User: A phenylalanine on a loop, flanked by an arginine and a lysine, marks this site on translation initiation factor IF-2 from a marine sediment metagenome. The binder is a nanobody.

The target, possibly a single domain: MGIRHYNIIYNLVDDVDKALKGMLEPSYVEVIDGRAEVRAIFSAGRKEKAAGVHVTEGKATRGVSTRLRRGEQVVVESVVSSLRRFKDNVKEVSAGYECGVVIEDFNEFQVGDILEFFRREKAS

The starting binder: QVKLQQSGGGLVQPGGSLRLSCAASESFSFFTLMGWYRQAPGNQRELVATIYFSGNTDYADSVKGRFTISRDNAKNTVYLQMNNLEPGDTAVYYCNLKRFADFYDENDYWGQGTQVTVSS

Predicted structure:
Amino acid sequence: MGIRHYNIIYNLVDDVDKALKGMLEPSYVEVIDGRAEVRAIFSAGRKEKAAGVHVTEGKATRGVSTRLRRGEQVVVESVVSSLRRFKDNVKEVSAGYECGVVIEDFNEFQVGDILEFFRREKAS
Amino acid sequence: QVKLQQSGGGLVQPGGSLRLSCAASESFSFFTLMGWYRQAPGNQRELVATIYFSGNTDYADSVKGRFTISRDNAKNTVYLQMNNLEPGDTAVYYCNLKRFADFYDENDYWGQGTQVTVSS
């Protein structure tokens, strides 16, 4: 026979603690800056790979968070470490343009993957 | 391996117009960048206009509003329409095709050059 009332009390204390932390910590929302489709895969050094992408919406930005989607699955969330248009190392690339993208600690791109570029901002 | 064959050019008075053509030996592919460069005697080769695979274009400030780059994918040809020509536009014009080899490197292909002379 388990102690069900005791388990409820522990869950309540944990719920109160989470609520108090929420009151003290700022909330954040994601702002999607853009999306790009992987259309090619290139070498980017010894063991690194880069995605050759077409930016379909908004912009791709170096140094922002990125989420790689493969169909319905999120494969990785990381950071855009490098962004290039041919020989130019650039900060951002607008929709309608192509670029090479390197993602921090990730190399397993597939053609058809979708990159979302996003930032987290304080809600209030 | 890509061959670029240029045509057009010649002698024109100030205010005149010329159209340059550059035919590529292969179809344009993803991550291909086409452009026009020019080089006057004693100067470095400078970028004039760029067209991306997506169809978007960029221009040097000195030619913006006067020159238009365009492309015919069916003919594998890029064009430079040059209007309101000035003596300072006198140069050899080169067609360029860039294609990714890898993230840090690219293959460059150049046309043979076409003389444009704007005489006062």
């Amino acid at each position: 026979m388990g102690i069900r009332h005791y388990n409820i009390i522990y869950n309540l204390v944990d719920d109160v603690d989470k609520a108090l932390k929420g009151m003290l910590e700022p909330s954040y929302v994601e702002v999607i800056d853009g999306r790009a489709e992987v259309r090619a895969i290139f070498s980017a050094g010894r063991k690194e790979k880069a995605a050759g992408v077409h930016v379909t919406e908004g912009k791709a930005t170096r140094g922002v968070s990125t989420r790689l989607r493969r169909g319905e699955q999120v494969v990785v969330e990381s950071v855009v470490s490098s962004l290039r248009r041919f020989k130019d190392n650039v900060k951002e690339v607008s929709a309608g343009y192509e670029c090479g993208v390197v993602i921090e600690d990730f190399n397993e791109f597939q053609v058809g993957d979708i990159l979302e570029f996003f930032r987290r901002e304080k809600a209030s | 391996q890509v061959k670029l064959q240029q045509s057009g050019g010649g002698l024109v008075q100030p205010g005149g117009s010329l159209r340059l053509s550059c035919a590529a030996s292969e179809s344009f592919s993803f991550f291909t960048l086409m452009g026009w460069y020019r080089q006057a005697p004693g100067n470095q080769r400078e970028l004039v206009a760029t067209i991306y695979f997506s169809g978007n274009t960029d221009y040097a400030d000195s030619v913006k509003g006067r020159f238009t780059i365009s492309r015919d994918n069916a003919k594998n040809t890029v064009y430079l329409q040059m209007n309101n020509l000035e003596p300072g536009d006198t140069a050899v014009y080169y067609c360029n095709l860039k294609r990714f080899a890898d993230f840090y490197d690219e293959n460059d292909y150049w046309g043979q050059g076409t003389q444009v002379t704007v005489s006062s």

How do they meet?

Advisor: That phenylalanine is the target's F86, and the binder's L33, K98, F100 and E106 gather around it. Binder F30 and F31 lie against the target's strands, CDR2 faces target R85, Y97 and E98, and binder F103 sits among target A44, A50, R84 and V102. Numbering is sequential along each chain, with no antibody scheme. All structures and outcomes here are computed predictions, untested by experiment.

User: Each round starts from the baseline, the best design so far. Say whether S to A at position 54 raises binding.

Advisor: It is predicted to, and the edit joins the baseline. In CDR2, S54 hydrogen-bonds to target G96 and E98, whereas alanine only grazes target H54 and G96. Binder N56 also loses its bond to G96, but binder F31 gains a backbone bond to E98 and contact with target R39. Better seating of CDR1 may outweigh the losses.

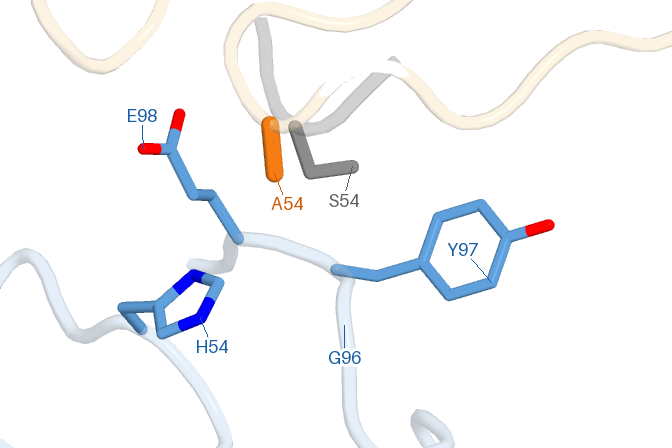
S to A at position 54 near target H54, G96 and E98, with the old side chain gray, the new one orange and target residues blue. Here and below, any dashes link polar atoms that lie close in one sampled model; only those that persist from model to model count as bonds in the text.

User: I need a binder at least as good as the baseline. Does R to K at position 99 clear that bar?

Advisor: No, it is predicted to fall short. This CDR3 arginine brushes target F86, while lysine makes no lasting contact, and binder F31 loses the contacts it has just gained. Since the charge is preserved, arginine's shape may help position the loops.

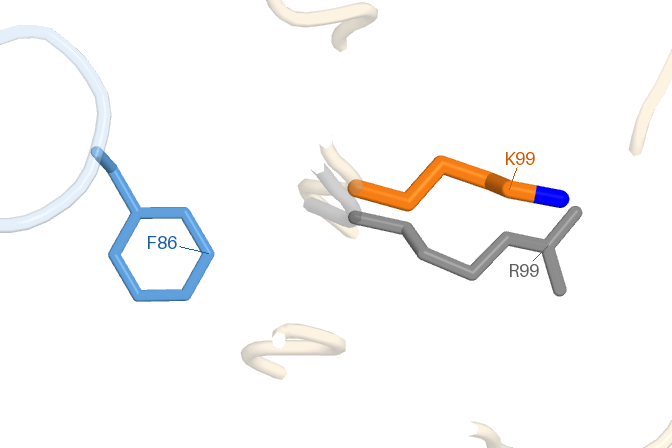
R to K at position 99 near target F86.

User: Verdict on A to L at position 54 with Y to K at position 104?

Advisor: Strongly detrimental in the predictions. In the baseline, A54 sits lightly by target H54 and G96, and Y104 in CDR3 rests against target A44 and R84. The variant cannot be placed reliably, so its contacts are unknown. Leucine might crowd its neighbours, or lysine might repel R84.

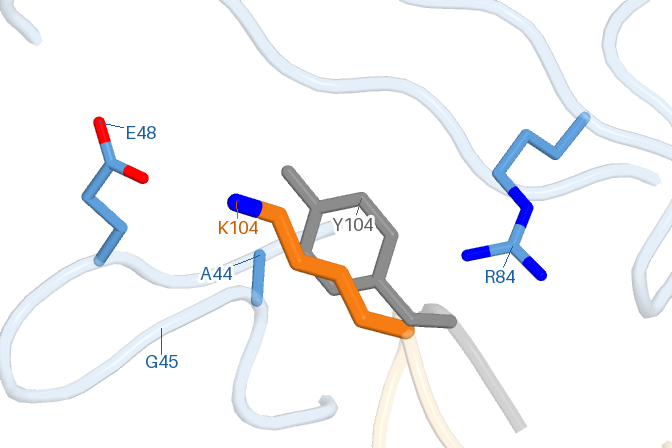
Y to K at position 104 near target A44, G45, E48 and R84.

User: Does F to K at position 30 with F to Y at position 100 leave binding unchanged?

Advisor: No, predicted binding drops sharply. Baseline F30 in CDR1 leans on target R39, and F100 in CDR3 touches target F42 and F86. No dependable arrangement emerges for the variant. A lysine near R39 could bring like charges together, but neither edit is isolated.

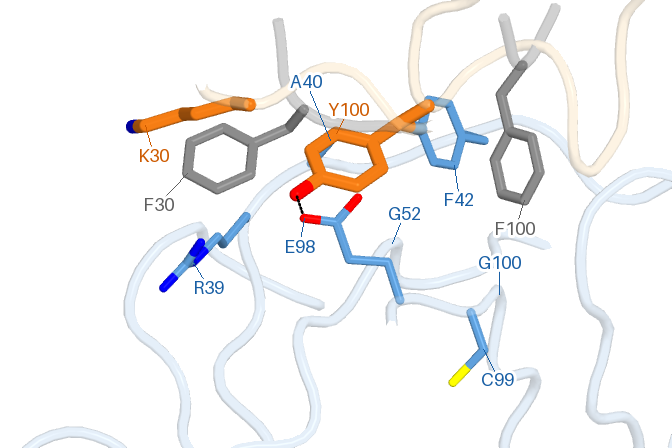
F to K at position 30 and F to Y at position 100 near target R39, F42 and E98.

User: Could F to L at position 53 with F to Y at position 100 weaken the interaction?

Advisor: Yes, it is expected to. Leucine in CDR2 keeps the contact with target E98. Tyrosine still meets target F42 and F86 and adds hydrogen bonds to the backbone of R84 and F86, while binder F103 loses touch with target V101. The new bonds may not repay the cost of stripping water from a hydroxyl, or the ring at 53 may be missed.

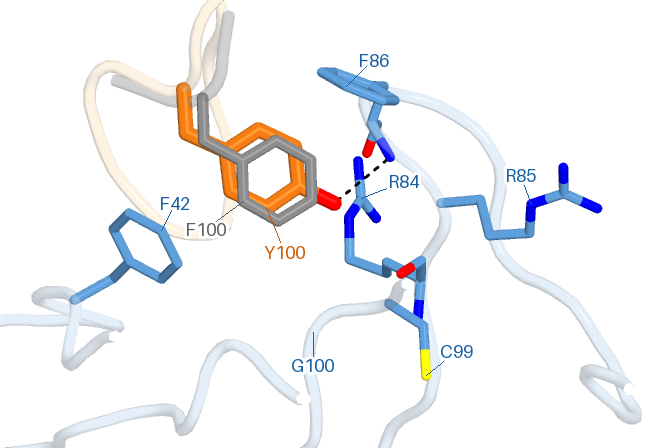
F to Y at position 100 near target F42, R84 and F86.

User: Say whether F to G at position 31 with F to I at position 103 raises binding.

Advisor: It doesn't; modelled binding falls. Glycine gives up F31's broad contact with the strands, though binder F30 takes over target A40, F42 and G52. Isoleucine keeps the backbone pairing with target S43 but loses target S82, V101, V102 and the hydrogen bond to R84. That uncompensated loss is a plausible cause, though the edits come together.

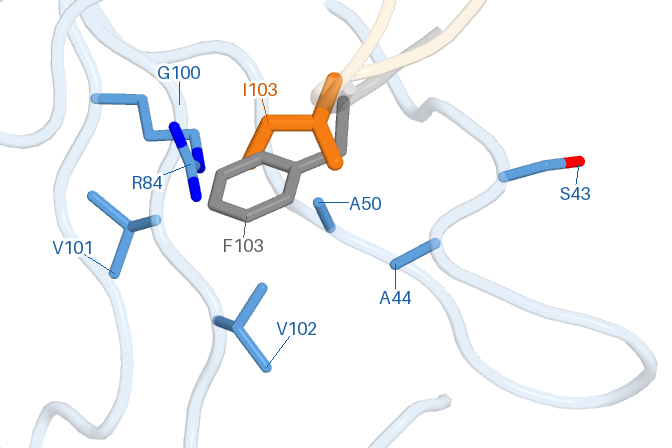
F to I at position 103 near target S43, R84, V101 and V102.

User: Does M to I at position 34 at least match the baseline?

Advisor: No, the prediction puts it below. Neither residue at this CDR1 position has a persistent contact with the target, so the contacts don't explain the result.

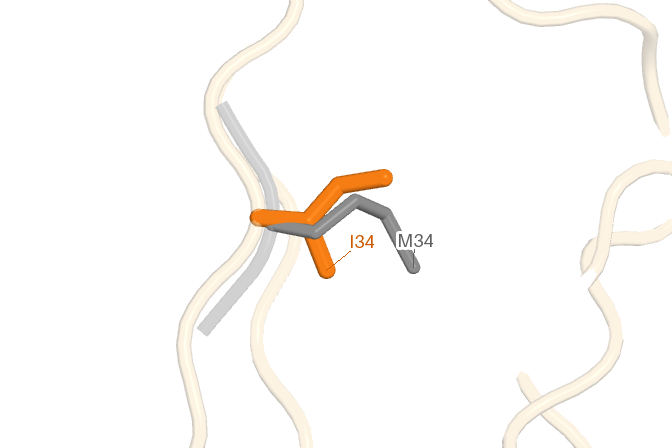
M to I at position 34, with no target residue close enough to draw.

User: Verdict on F to A at position 100?

Advisor: Beneficial, as predicted binding rises, and the edit is carried forward. Alanine keeps the contact with target F42 and gives up F86, while binder F103 loses target V101. Lost contacts alone don't explain a gain. Perhaps a small side chain fits between the two target rings with less strain than phenylalanine or tyrosine.

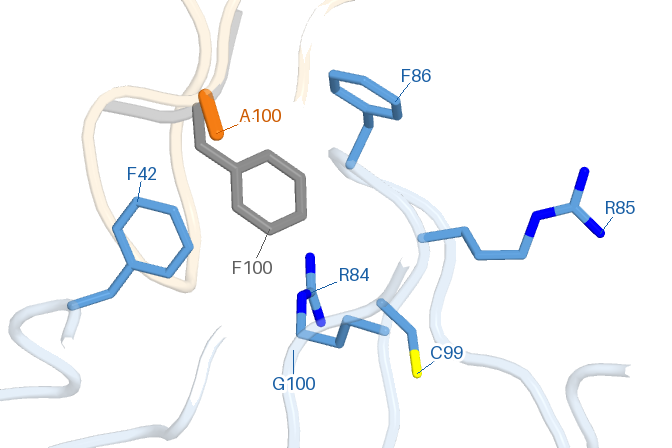
F to A at position 100 near target F42 and F86.

User: Does L to A at position 33 leave binding unchanged?

Advisor: No, computed binding falls steeply, so leucine stays in the baseline. Both side chains reach target F86 from CDR1, but with alanine, binder Y52 loses its hydrogen bond to target R85 and binder F31 loses target R39. In this setting, the damage may come through those neighbours.

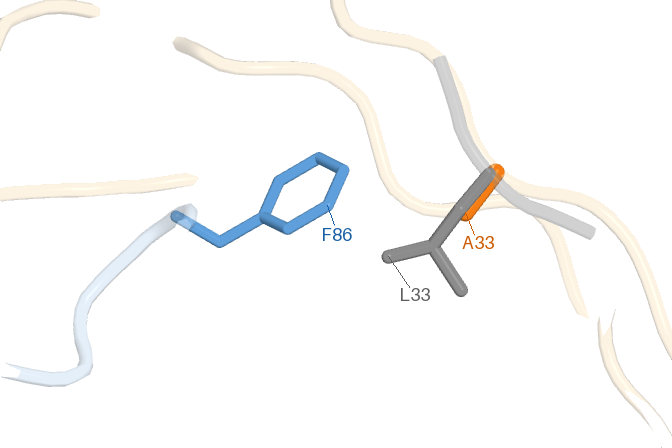
L to A at position 33 near target F86.

User: Could F to G at position 31 with N to A at position 56 weaken the interaction?

Advisor: Unlikely; the pair is predicted to strengthen it and enters the baseline. As F31's ring goes, binder F30 again takes up target A40, F42 and G52, suggesting that one ring is enough for this patch. In CDR2, A56 stays against target Y97 without asparagine's hydrogen bond to G96, and binder F53 eases away from target E98. Neither edit can take sole credit.

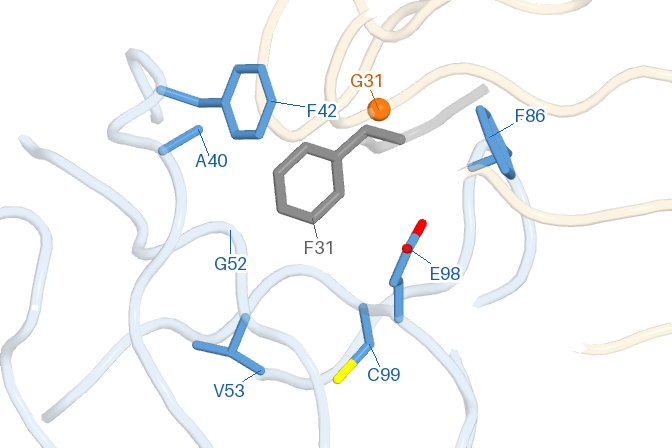
F to G at position 31 near target A40, F42, G52 and E98.

User: Say whether Y to L at position 52 with T to R at position 57 raises binding.

Advisor: It doesn't; this CDR2 pair lowers predicted binding. Y52 lies against target R85 and hydrogen-bonds to it, whereas leucine retains only the contact with target Y97. Position 57 just skims Y97 either way. Losing R85 is a likely cost, though the added charge may also matter.

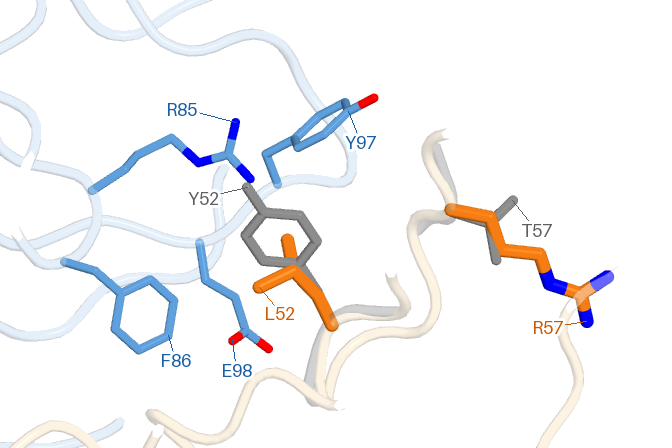
Y to L at position 52 and T to R at position 57 near target R85 and Y97.

User: I still need to equal the baseline. Does Y to V at position 52 with F to G at position 53 manage it?

Advisor: No, it is predicted to fall far short. Valine likewise keeps target Y97 and loses R85. Position 53 stays at the fringe of target E98, and binder G31 gains a backbone bond to E98. Removing adjacent rings and introducing glycine may leave CDR2 too loose.

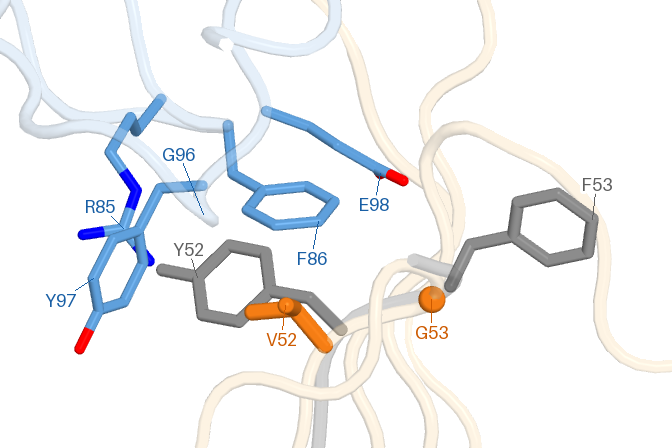
Y to V at position 52 and F to G at position 53 near target R85, Y97 and E98.

User: Verdict on F to Y at position 53?

Advisor: Neutral in the predictions, so the baseline keeps phenylalanine. A glancing contact with target E98 becomes a hydrogen bond from the binder's backbone, while binder Y52 sits less closely against target R85. The two shifts may cancel.

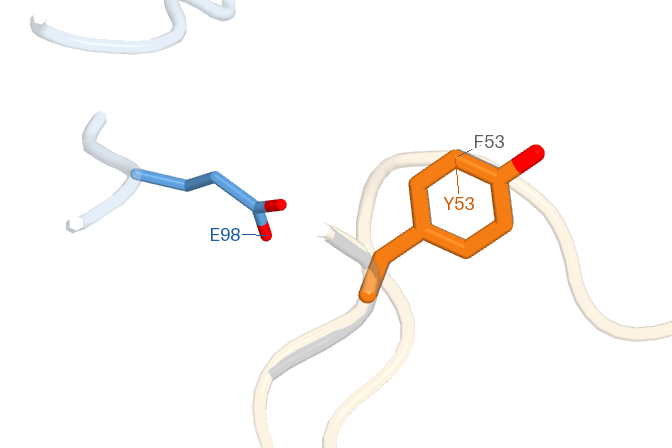
F to Y at position 53 near target E98.

User: Does D to E at position 102 leave binding unchanged?

Advisor: No, modelled binding goes down. Both acids touch target S43 from CDR3, and binder Y52 loses its close fit against target R85. The previous round tolerates that same loss, so the contacts offer little explanation. The longer side chain may simply suit this spot less well.

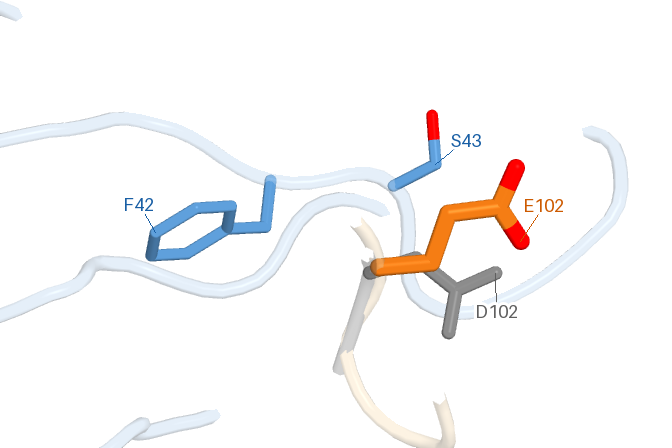
D to E at position 102 near target F42 and S43.

User: Could F to V at position 30 with Y to F at position 52 weaken the interaction?

Advisor: Yes, a large loss is predicted, with no trustworthy placement of the variant. Baseline F30 now covers target R39, A40, F42, G52, V53 and E98. Valine is probably too short for that job, and G31 has no ring to substitute. F52 also lacks a hydroxyl for bonding to target R85, and this round cannot separate the two effects.

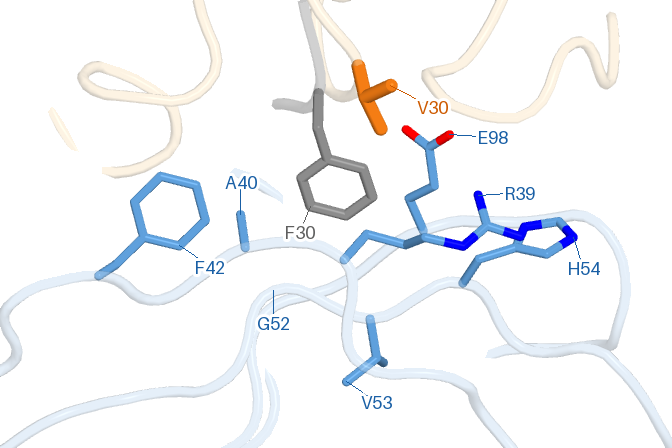
F to V at position 30, laid onto the earlier design's pose, near target R39, A40, F42 and G52.

User: Say whether L to A at position 33 with D to S at position 102 raises binding.

Advisor: It does in the predictions, and both edits join the baseline. A33 still meets target F86, and S102 still meets target S43. Binder Y52 now reaches F86 too, while binder A54 loses target H54. Unlike in the earlier round with A33, Y52 keeps its bond to target R85. Serine, or the intervening edits at 31 and 56, could account for the reversal.

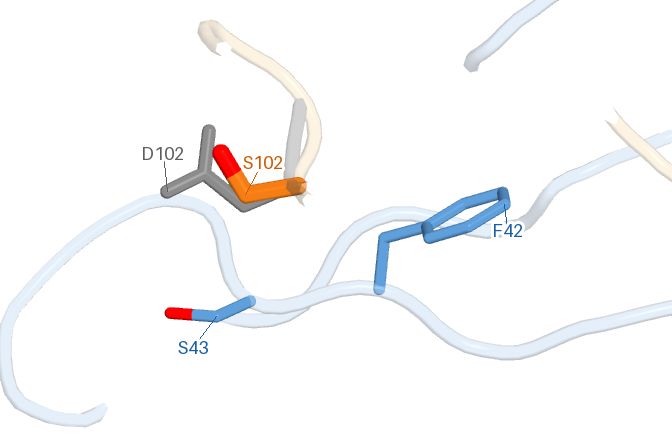
D to S at position 102 near target F42 and S43.

User: Is F to Y at position 103 at least as good as this baseline?

Advisor: Yes, it is predicted to match it, and phenylalanine stays. Tyrosine preserves most contacts, loses target V101, and adds hydrogen bonds to target S82 and the backbone of S82 and L83. These may only just repay the hydroxyl's lost bonds to water.

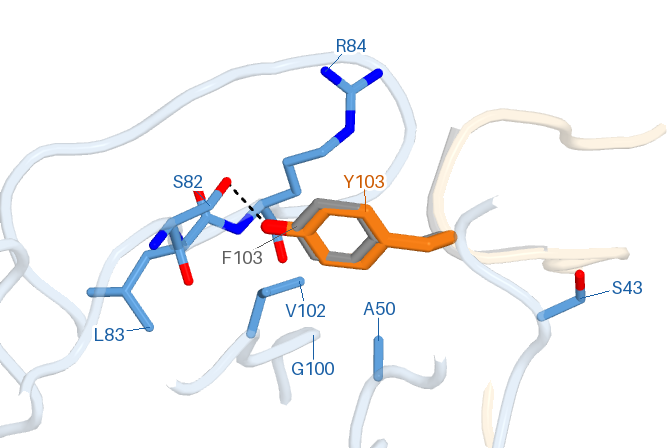
F to Y at position 103 near target S82, L83, R84 and V102.

User: Verdict on Y to F at position 52 with A to V at position 101?

Advisor: Neutral by prediction, leaving the baseline as it is. F52 loses the hydrogen bond to target R85 but still nestles against R85, F86 and Y97. Position 101 in CDR3 only brushes target F42 either way. Unless valine hides a loss, the ring at 52 seems to matter more than its hydroxyl.

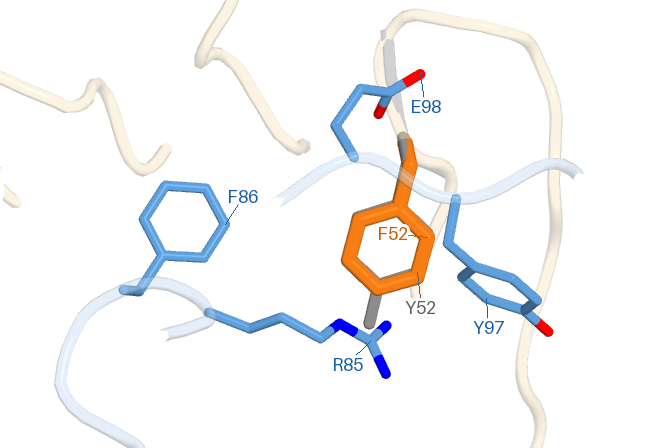
Y to F at position 52 near target R85, F86 and Y97.

User: Which design is best overall?

Advisor: The one from round sixteen, predicted to be far better than the start, with a confidently modelled interface. It carries F to G at position 31, L to A at position 33, S to A at position 54, N to A at position 56, F to A at position 100 and D to S at position 102.

Its sequence: QVKLQQSGGGLVQPGGSLRLSCAASESFSFGTAMGWYRQAPGNQRELVATIYFAGATDYADSVKGRFTISRDNAKNTVYLQMNNLEPGDTAVYYCNLKRAASFYDENDYWGQGTQVTVSS

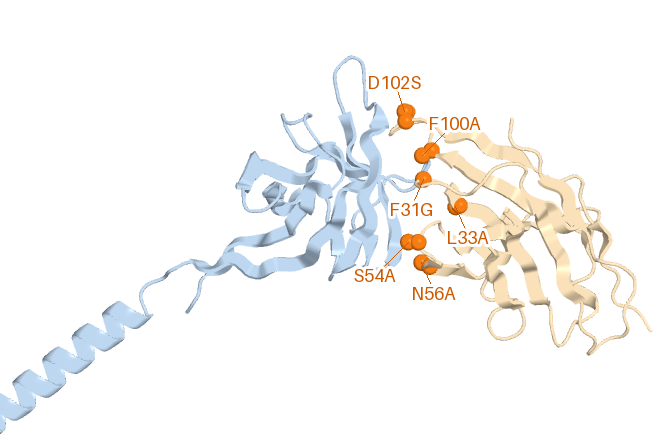
The whole final complex, with the target pale blue, the binder pale orange and side chains that differ from the start as orange spheres.

User: What does this target want from a binder?

Advisor: The predictions favor three aromatic anchors on the binder, though the evidence for needing each ring comes from paired edits. F30 covers the target strands around A40, F42 and G52. Tyrosine, or probably phenylalanine, at 52 meets target R85, F86 and Y97. Either ring at 103 fits among target A50, R84 and V102, with its backbone bonded to target S43. Binder K98, Y104 and E106 add contacts along target R84 to K87.

Around those anchors, the predictions favor small residues: alanine at 54 and 100, each supported alone, and the pairs G31 with A56 and A33 with S102. A33 depends on its setting, faring very badly as a lone edit on an earlier baseline.

They disfavor variants that lose the ring at 30, 52, 53, 103 or 104, as well as the mild-looking I34, K99 and E102. Adding hydroxyls brings no predicted gain here, even where new hydrogen bonds form.